A phenylalanine at the very end of the target chain was the most distinctive residue of the site, an aromatic side chain on a short tail just beyond a helix. The target was the chloroplast ATP synthase epsilon chain from Pentapetalae, and the binder was a 116-residue nanobody, numbered sequentially along its chain. All structures and effects on binding described here were computed predictions, and none was measured.

Target sequence: MTLNLCVLTPNRTVWDSEVKEIILSTNSGQIGVLKNHAPIATALDIGILKIRLTNQQWVTMALMGGFARIGNNEITILVNDAEKSIDIDPQEAQQTLKIAEANLNKAEGKRQTIEANLALRRARTRVETILESINRF

Starting nanobody: EVQLVESGGGLVQAGGSLRLSCAASGSISNIYVTGWYRQAPGKQRVVVASIFDTGYIEYSNSVKGRFTISRDNAKNTVYLQMNSLKPEDTAVYYCWLLKRTEFDYWGQGTQVTVSS

Modelled complex:
């Protein structure tokens, strides 16, 4: 039996293949999933998905929150957005982070602050996804 | 499919300089990032410097201001200029390349020894 991963956004399939392992950041912490893992259904916060391929290489992906279901050696991840590290422009990610930090500093009132914090968390995660991809040990 | 060959390592006194080269051959299209890693005795391999296909560069904090990564696309070669070397820079230095196909490749490594 094989472990199969499917990562979906509203407009596309980001990933659909056999994998050896994933490391998934959930609201309650990080979980590692290998074949024959017990069933889980969980909400996902903004975070990083790490995927170990059948050739033992690792892939990193930024996930912008959603839901994961694990069972019967199938992992289904439904997220608002997802970006593989190799699809992230590192200069654009850094610029977006700087803009998000500035916007938080200028935010006035509760609504603007909530929106600015969300944008900052997304921007940080994109930068961290790139950094995780180059730290491949 | 991709071969990476490092050169330029050796023995140098503290405060000295070395330049490492990493020549790439084979199927060298679709590169996302090329970089240098090092492994000191008894330590795990860690990233030193990276250069992305867009030209964006990232350094570890321990080498910022002392090391410079550069690329010569005509020669398919990435360089690491190491200045103001310290004994703690002693390690095996590896060239590493990640393609947009998710495959990565490693060189054989070159020894750098910095004597006090």
């Amino acid at each position: 039996m094989t472990l199969n991963l499917c990562v979906l956004t509203p407009n596309r399939t980001v990933w659909d293949s056999e994998v050896k392992e994933i490391i998934l950041s959930t609201n309650s912490g990080q979980i590692g999933v290998l074949k024959n893992h017990a069933p889980i259904a969980t909400a996902l916060d903004i975070g990083i998905l790490k995927i170990r391929l059948t050739n033992q290489q690792w892939v990193t992906m930024a996930l912008m929150g959603g839901f994961a279901r694990i069972g019967n050696n199938e992992i289904t991840i439904l997220v608002n957005d997802a970006e593989k590290s190799i699809d992230i422009d590192p200069q654009e990610a850094q610029q977006t982070l700087k803009i998000a930090e500035a916007n938080l500093n200028k935010a006035e009132g509760k609504r603007q602050t909530i929106e600015a914090n969300l944008a900052l968390r997304r921007a940080r995660t994109r930068v961290e996804t790139i950094l995780e991809s180059i730290n491949r040990f | 499919e991709v071969q990476l060959v490092e050169s330029g390592g050796g023995l140098v006194q503290a405060g000295g300089s070395l330049r490492l080269s990493c020549a790439a051959s084979g199927s060298i299209s679709n590169i996302y990032v090329t970089g240098w890693y090092r492994q000191a005795p008894g330590k795990q391999r860690v990233v030193v410097a990276s250069i992305f296909d867009t030209g964006y560069i990232e350094y570890s904090n321990s080498v910022k201001g002392r090391f410079t990564i550069s690329r010569d696309n005509a020669k398919n070669t990435v360089y690491l200029q190491m200045n103001s070397l310290k004994p703690e820079d002693t390690a095996v230095y590896y060239c590493w390349l990640l393609k947009r196909t998710e495959f990565d490749y490693w060189g054989q490594g070159t020894q750098v020894t910095v004597s006090s």

In the starting model, binder framework residues Y37, R45 and W106 surrounded that phenylalanine, target F137. CDR1 and CDR2 lay along helical parts of the target, while CDR3 reached its strand residues Q57, V59 and K84. A script chose the mutations, and each variant was compared with the parent sequence, meaning the best design up to that step.

Step 1 introduced D104S in CDR3, where the aspartate had hydrogen-bonded to target Q57 and formed a salt bridge with target R136. The variant was predicted to bind far less strongly than the parent sequence. It could not be placed reliably on the target. Serine is shorter and uncharged, so it presumably could not serve both partners.

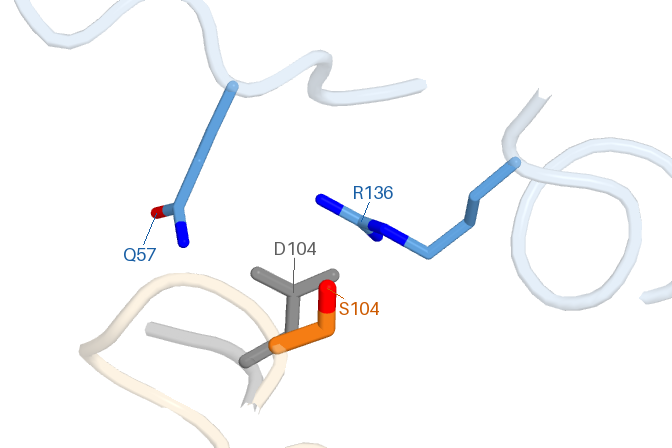
D104S overlaid on the parent pose near target Q57 and R136, with the old side chain gray, the new one orange and target residues blue. Here and below, any dashes link polar atoms that lie close in one sampled model; only those that persist from model to model count as bonds in the text.

Step 2 made F52M in CDR2, replacing a ring that rested against target P90 and I130. With F52M, the nanobody likely ranked far below the parent sequence as a binder, and its position on the target was uncertain. Methionine is hydrophobic too, but its flexible chain may be a poor substitute for a flat, rigid surface.

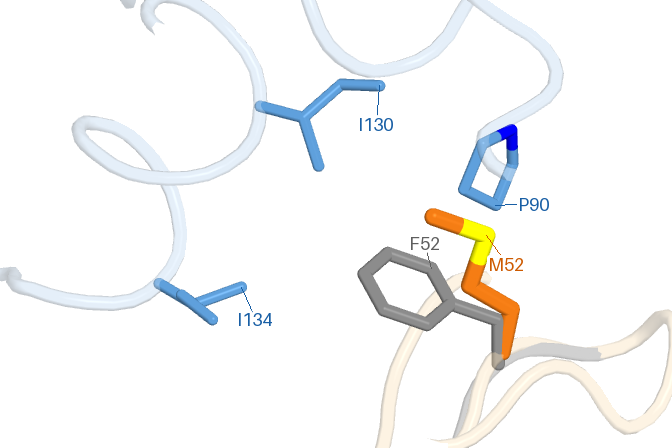
F52M overlaid on the parent pose, with target P90, I130 and I134.

Step 3 combined E58Q in CDR2 with F103D in CDR3. The glutamate had lain against target L131, and the phenylalanine had only grazed target N55 and Q57. Predicted affinity fell steeply, and no dependable complex emerged. A new charge between binder E102 and D104 may have been unfavorable, but the two mutations could not be separated.

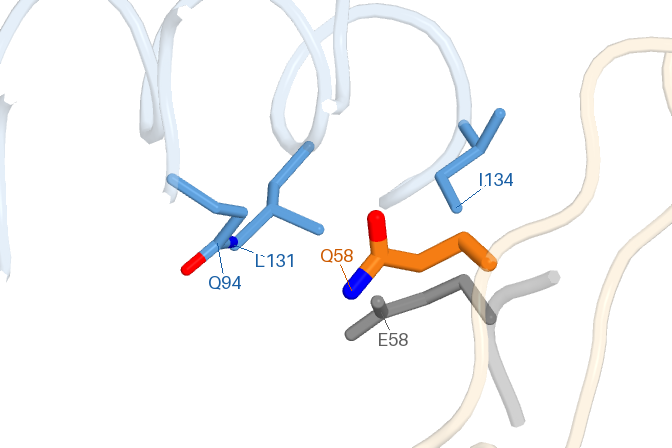
E58Q, shown with target Q94, L131 and I134.

Step 4 paired L98Y and K99I in CDR3. Both original residues had been in slight contact with target I86, the leucine also with target R136. The pair probably impaired binding severely, leaving no well-defined binding mode. Such marginal contacts did not explain the loss, although crowding or an altered loop shape was possible.

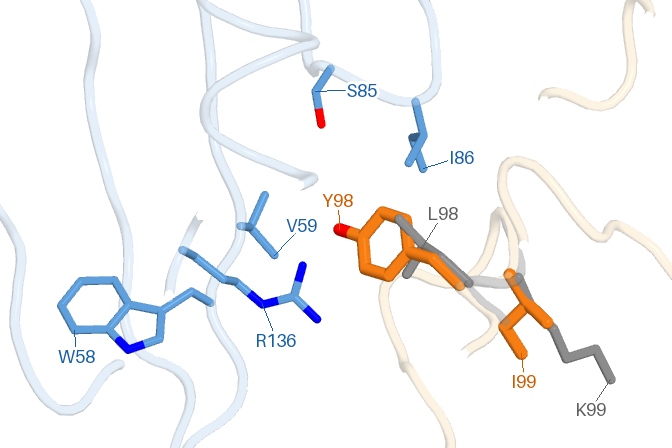
L98Y and K99I, shown with target V59, S85, I86 and R136.

Step 5 joined Y32K in CDR1 to F52Y. Binder Y32 had hydrogen-bonded to the backbone of target S85 and I88 while lying against S85 and I86, and binder F52 had covered target P90 and I130. Against the parent sequence, predicted binding was much weaker, with no trustworthy placement. Lysine removed a ring and tyrosine brought a hydroxyl to a nonpolar patch; either could have been responsible.

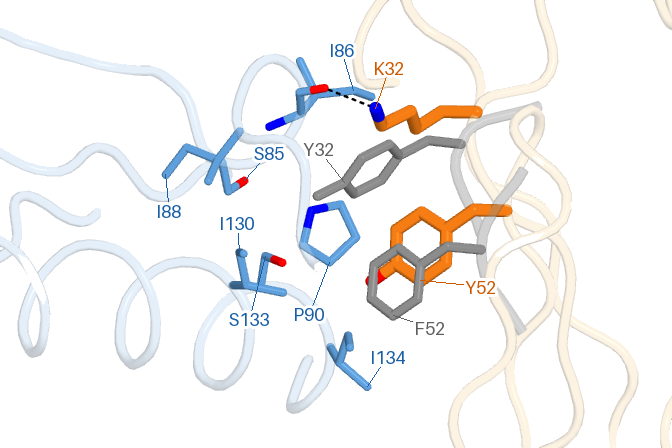
Y32K and F52Y, shown with target S85, I86, I88, P90 and I130.

Step 6 introduced W96Y and F103Q in CDR3. The tryptophan had pressed against target I134 and R136, whereas the phenylalanine had brushed target N55 and Q57. The variant was expected to bind less strongly than the parent sequence. Binder Y96 now only skimmed target S133, and Q103 only skimmed target Q57. Binder Y37 and R45 also lost their packing against target F137, as did Y32 against target S85. The smaller ring may have loosened the hold on the target's tail, though F103Q could have contributed.

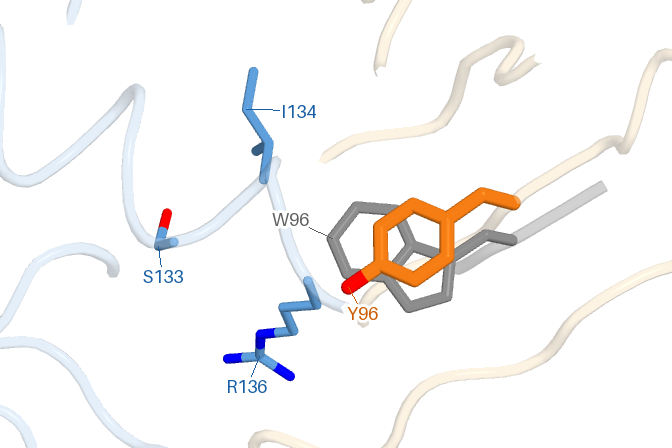
W96Y, shown with target S133, I134 and R136.

Step 7 combined Y32M with E102T in CDR3. The tyrosine had engaged target S85, I86 and I88, and the glutamate had contacted target V59 and I86 and formed a salt bridge with K84. This variant likely ranked far below the parent sequence, and its pose was unresolved. Methionine lacks the tyrosine hydroxyl and threonine lacks the charge, so polar anchors were presumably lost in both loops.

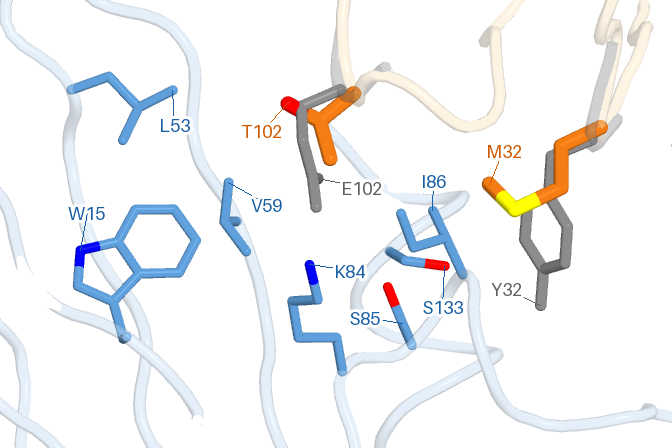
E102T and Y32M overlaid on the parent pose, with target V59, K84, S85 and I86.

Step 8 made V33W in CDR1, where the valine had sat against target I134. Computed affinity dropped sharply, and the variant found no convincing position. The indole was probably too bulky for a space that valine already filled.

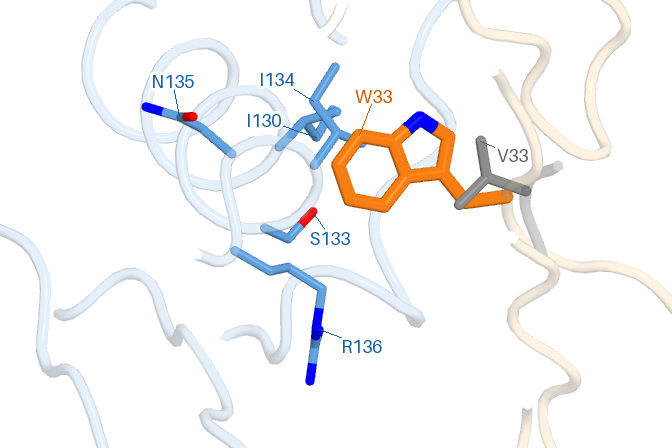
V33W overlaid on the parent pose, with target I130, S133 and I134.

Step 9 tested Y32L, replacing the tyrosine that lay on target S85 and I86 and bonded to the backbone of S85 and I88. The mutation probably weakened binding greatly, and no reliable complex was obtained. Leucine cannot hydrogen-bond through its side chain, which suggested that hydrophobicity alone was insufficient here.

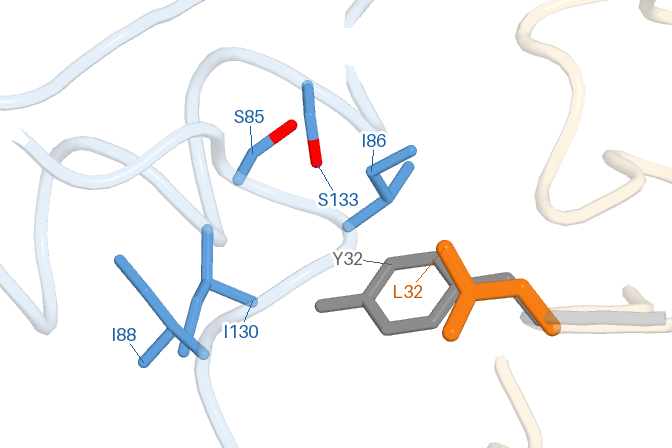
Y32L overlaid on the parent pose, with target S85, I86 and I88.

Step 10 made Y56I in CDR2, where the ring had spanned target P90, Q91 and Q94. Relative to the parent sequence, modelled binding was far weaker, and the docking was uncertain. A short, branched side chain probably could not cover the same stretch of helix.

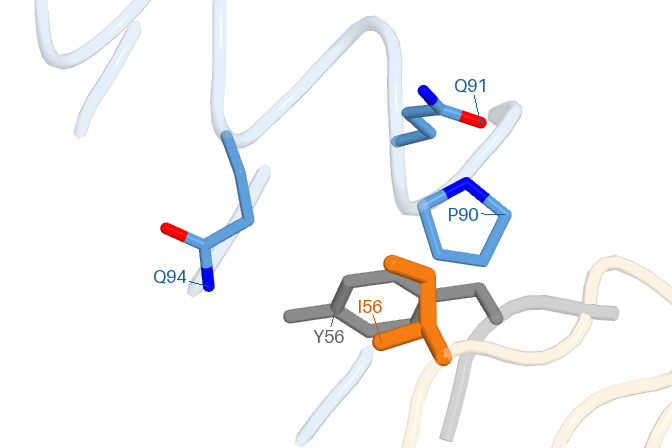
Y56I, shown with target P90, Q91 and Q94.

Step 11 paired Y32Q with K99P. The tyrosine had held the target segment from S85 to I88, while the lysine had been at the fringe of target I86. The variant was predicted to bind much less strongly than the parent sequence and had no settled pose. Glutamine can hydrogen-bond but lacks the ring and its reach, and proline may separately have distorted CDR3.

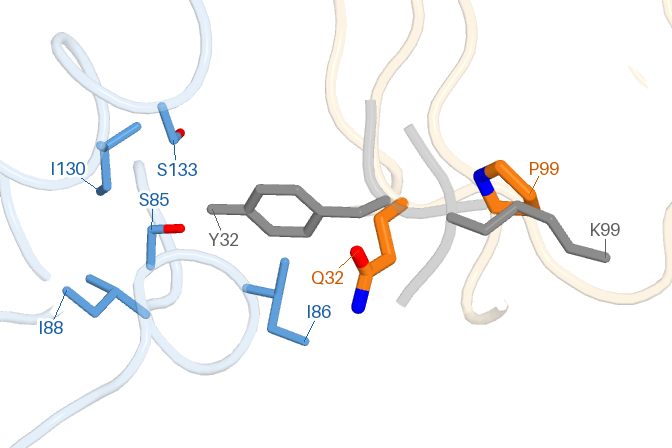
Y32Q and K99P overlaid on the parent pose, with target S85, I86 and I88.

Step 12 applied Y32M alone to the tyrosine facing target S85, I86 and I88. With this mutation, the nanobody likely ranked far below the parent sequence, again without a credible placement. Y32M was therefore enough to produce a loss like that in step 7, leaving the effect of E102T unknown. Every replacement of Y32 was consistent with a need for both ring and hydroxyl.

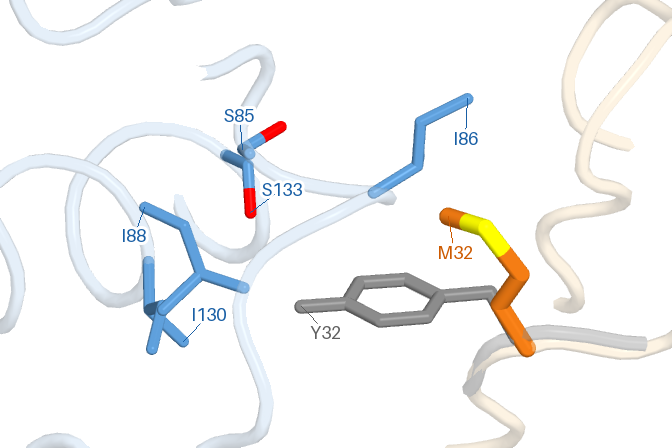
Y32M overlaid on the parent pose, with target S85, I86 and I88.

Step 13 introduced E58I, where the glutamate had rested on target L131. Predicted affinity rose, and the variant became the parent sequence. Isoleucine kept the contact with L131, binder L98 settled against target R136, and binder Y56 lost its contact with target Q94. A hydrocarbon side chain probably suited the neighboring leucine better than a carboxylate, which is costly to strip of water.

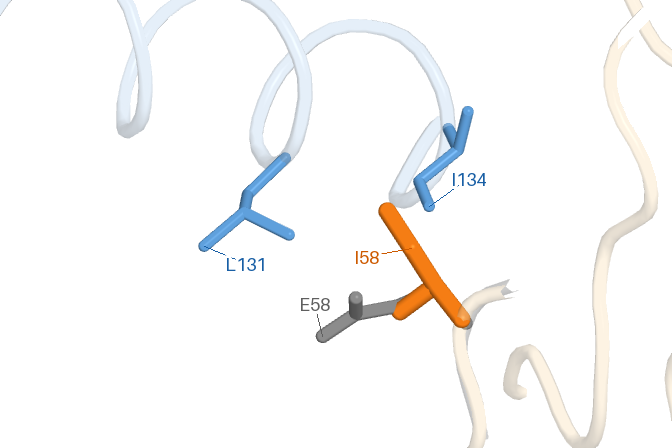
E58I, shown with target L131 and I134.

Step 14 made T54S in CDR2, where the threonine had just reached target P90. The mutation probably made little difference to binding and was not retained. Serine made the same glancing contact, and binder V33 showed packing against target I134 that the current parent lacked. The threonine methyl group apparently contributed little.

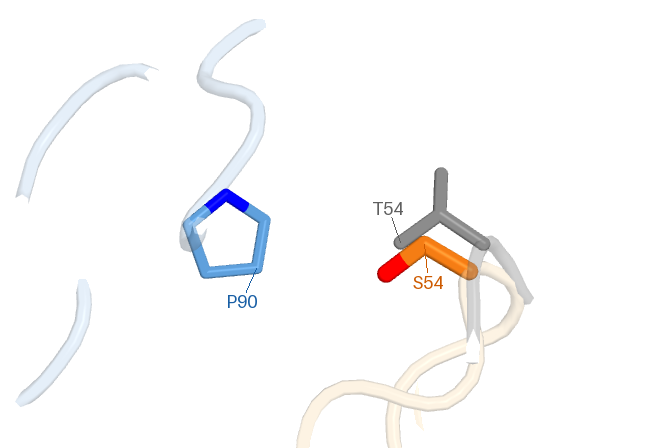
T54S, shown with target P90.

Step 15 made T54K, replacing the same threonine at the edge of target P90. Against the parent sequence, predicted binding was stronger, and the mutation was carried forward with E58I. The lysine formed a salt bridge with target D89. Its length and positive charge presumably let it use a partner that neither threonine nor serine had engaged.

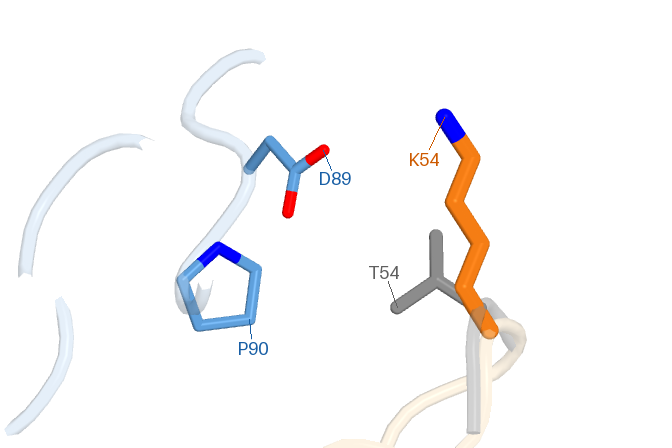
T54K, shown with target D89 and P90.

Step 16 combined E102D and F103L. In the current parent, the glutamate lay against target V59 and I86 without its earlier salt bridge, and the phenylalanine grazed target N55. The variant was predicted to bind more strongly than the parent sequence, and both mutations were kept. Binder D102 contacted target V59 and formed a salt bridge with K84, while L103 lightly touched target N55 and Q57. Binder D104 also gained a backbone hydrogen bond to target Q57. The shorter acid may have positioned its charge better, or the leucine may have let the loop settle, but neither was tested alone.

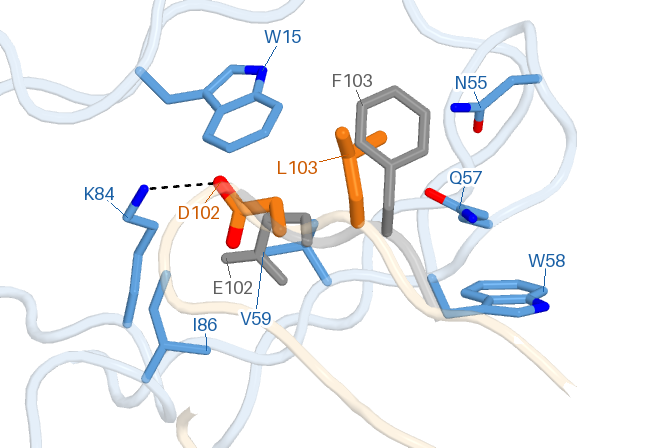
E102D and F103L, shown with target N55, Q57, V59, K84 and I86.

The best design overall carried T54K, E58I, E102D and F103L. It was predicted to bind far better than the starting nanobody, and its interface was modelled with confidence.

Final nanobody: EVQLVESGGGLVQAGGSLRLSCAASGSISNIYVTGWYRQAPGKQRVVVASIFDKGYIIYSNSVKGRFTISRDNAKNTVYLQMNSLKPEDTAVYYCWLLKRTDLDYWGQGTQVTVSS

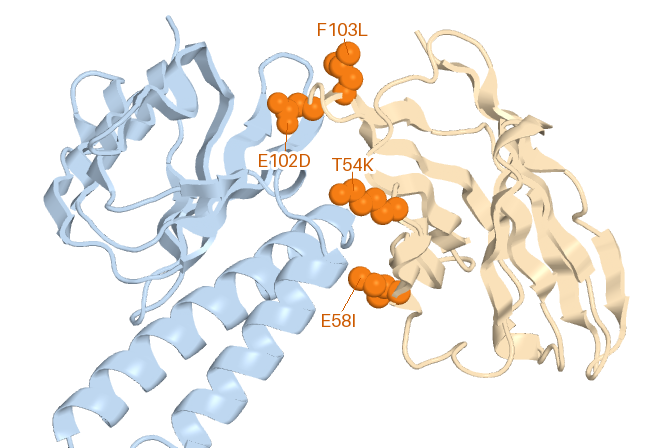
The final complex, with the target pale blue, the binder pale orange and side chains differing from the start shown as orange spheres.

Overall, the predictions favored a binder that kept its aromatic contacts: Y32 on the target segment from S85 to I88, F52 on target P90 and I130, and Y56 on target P90 and Q91. Target I134 lay at the center of a hydrophobic cluster, met in the final model by binder V33, Y37, I58 and W96, while binder R45 and W106 held target F137. Position 33 appeared to need a small side chain and position 58 a nonpolar one. The large ring at 96 was probably worth keeping, although it was changed only as part of a pair.

Around this core, the predictions favored complementary charges, with binder K54 opposite target D89 and binder D102 opposite target K84. They also favored aspartate at 104, which retained its bonding to target Q57 although its salt bridge with R136 was absent from the final model. The changes to avoid were nonaromatic residues at 32, 52 or 56, bulk at 33 and loss of the acid at 104. The predicted gains came from matching chemistry at neighboring positions while leaving those anchors intact.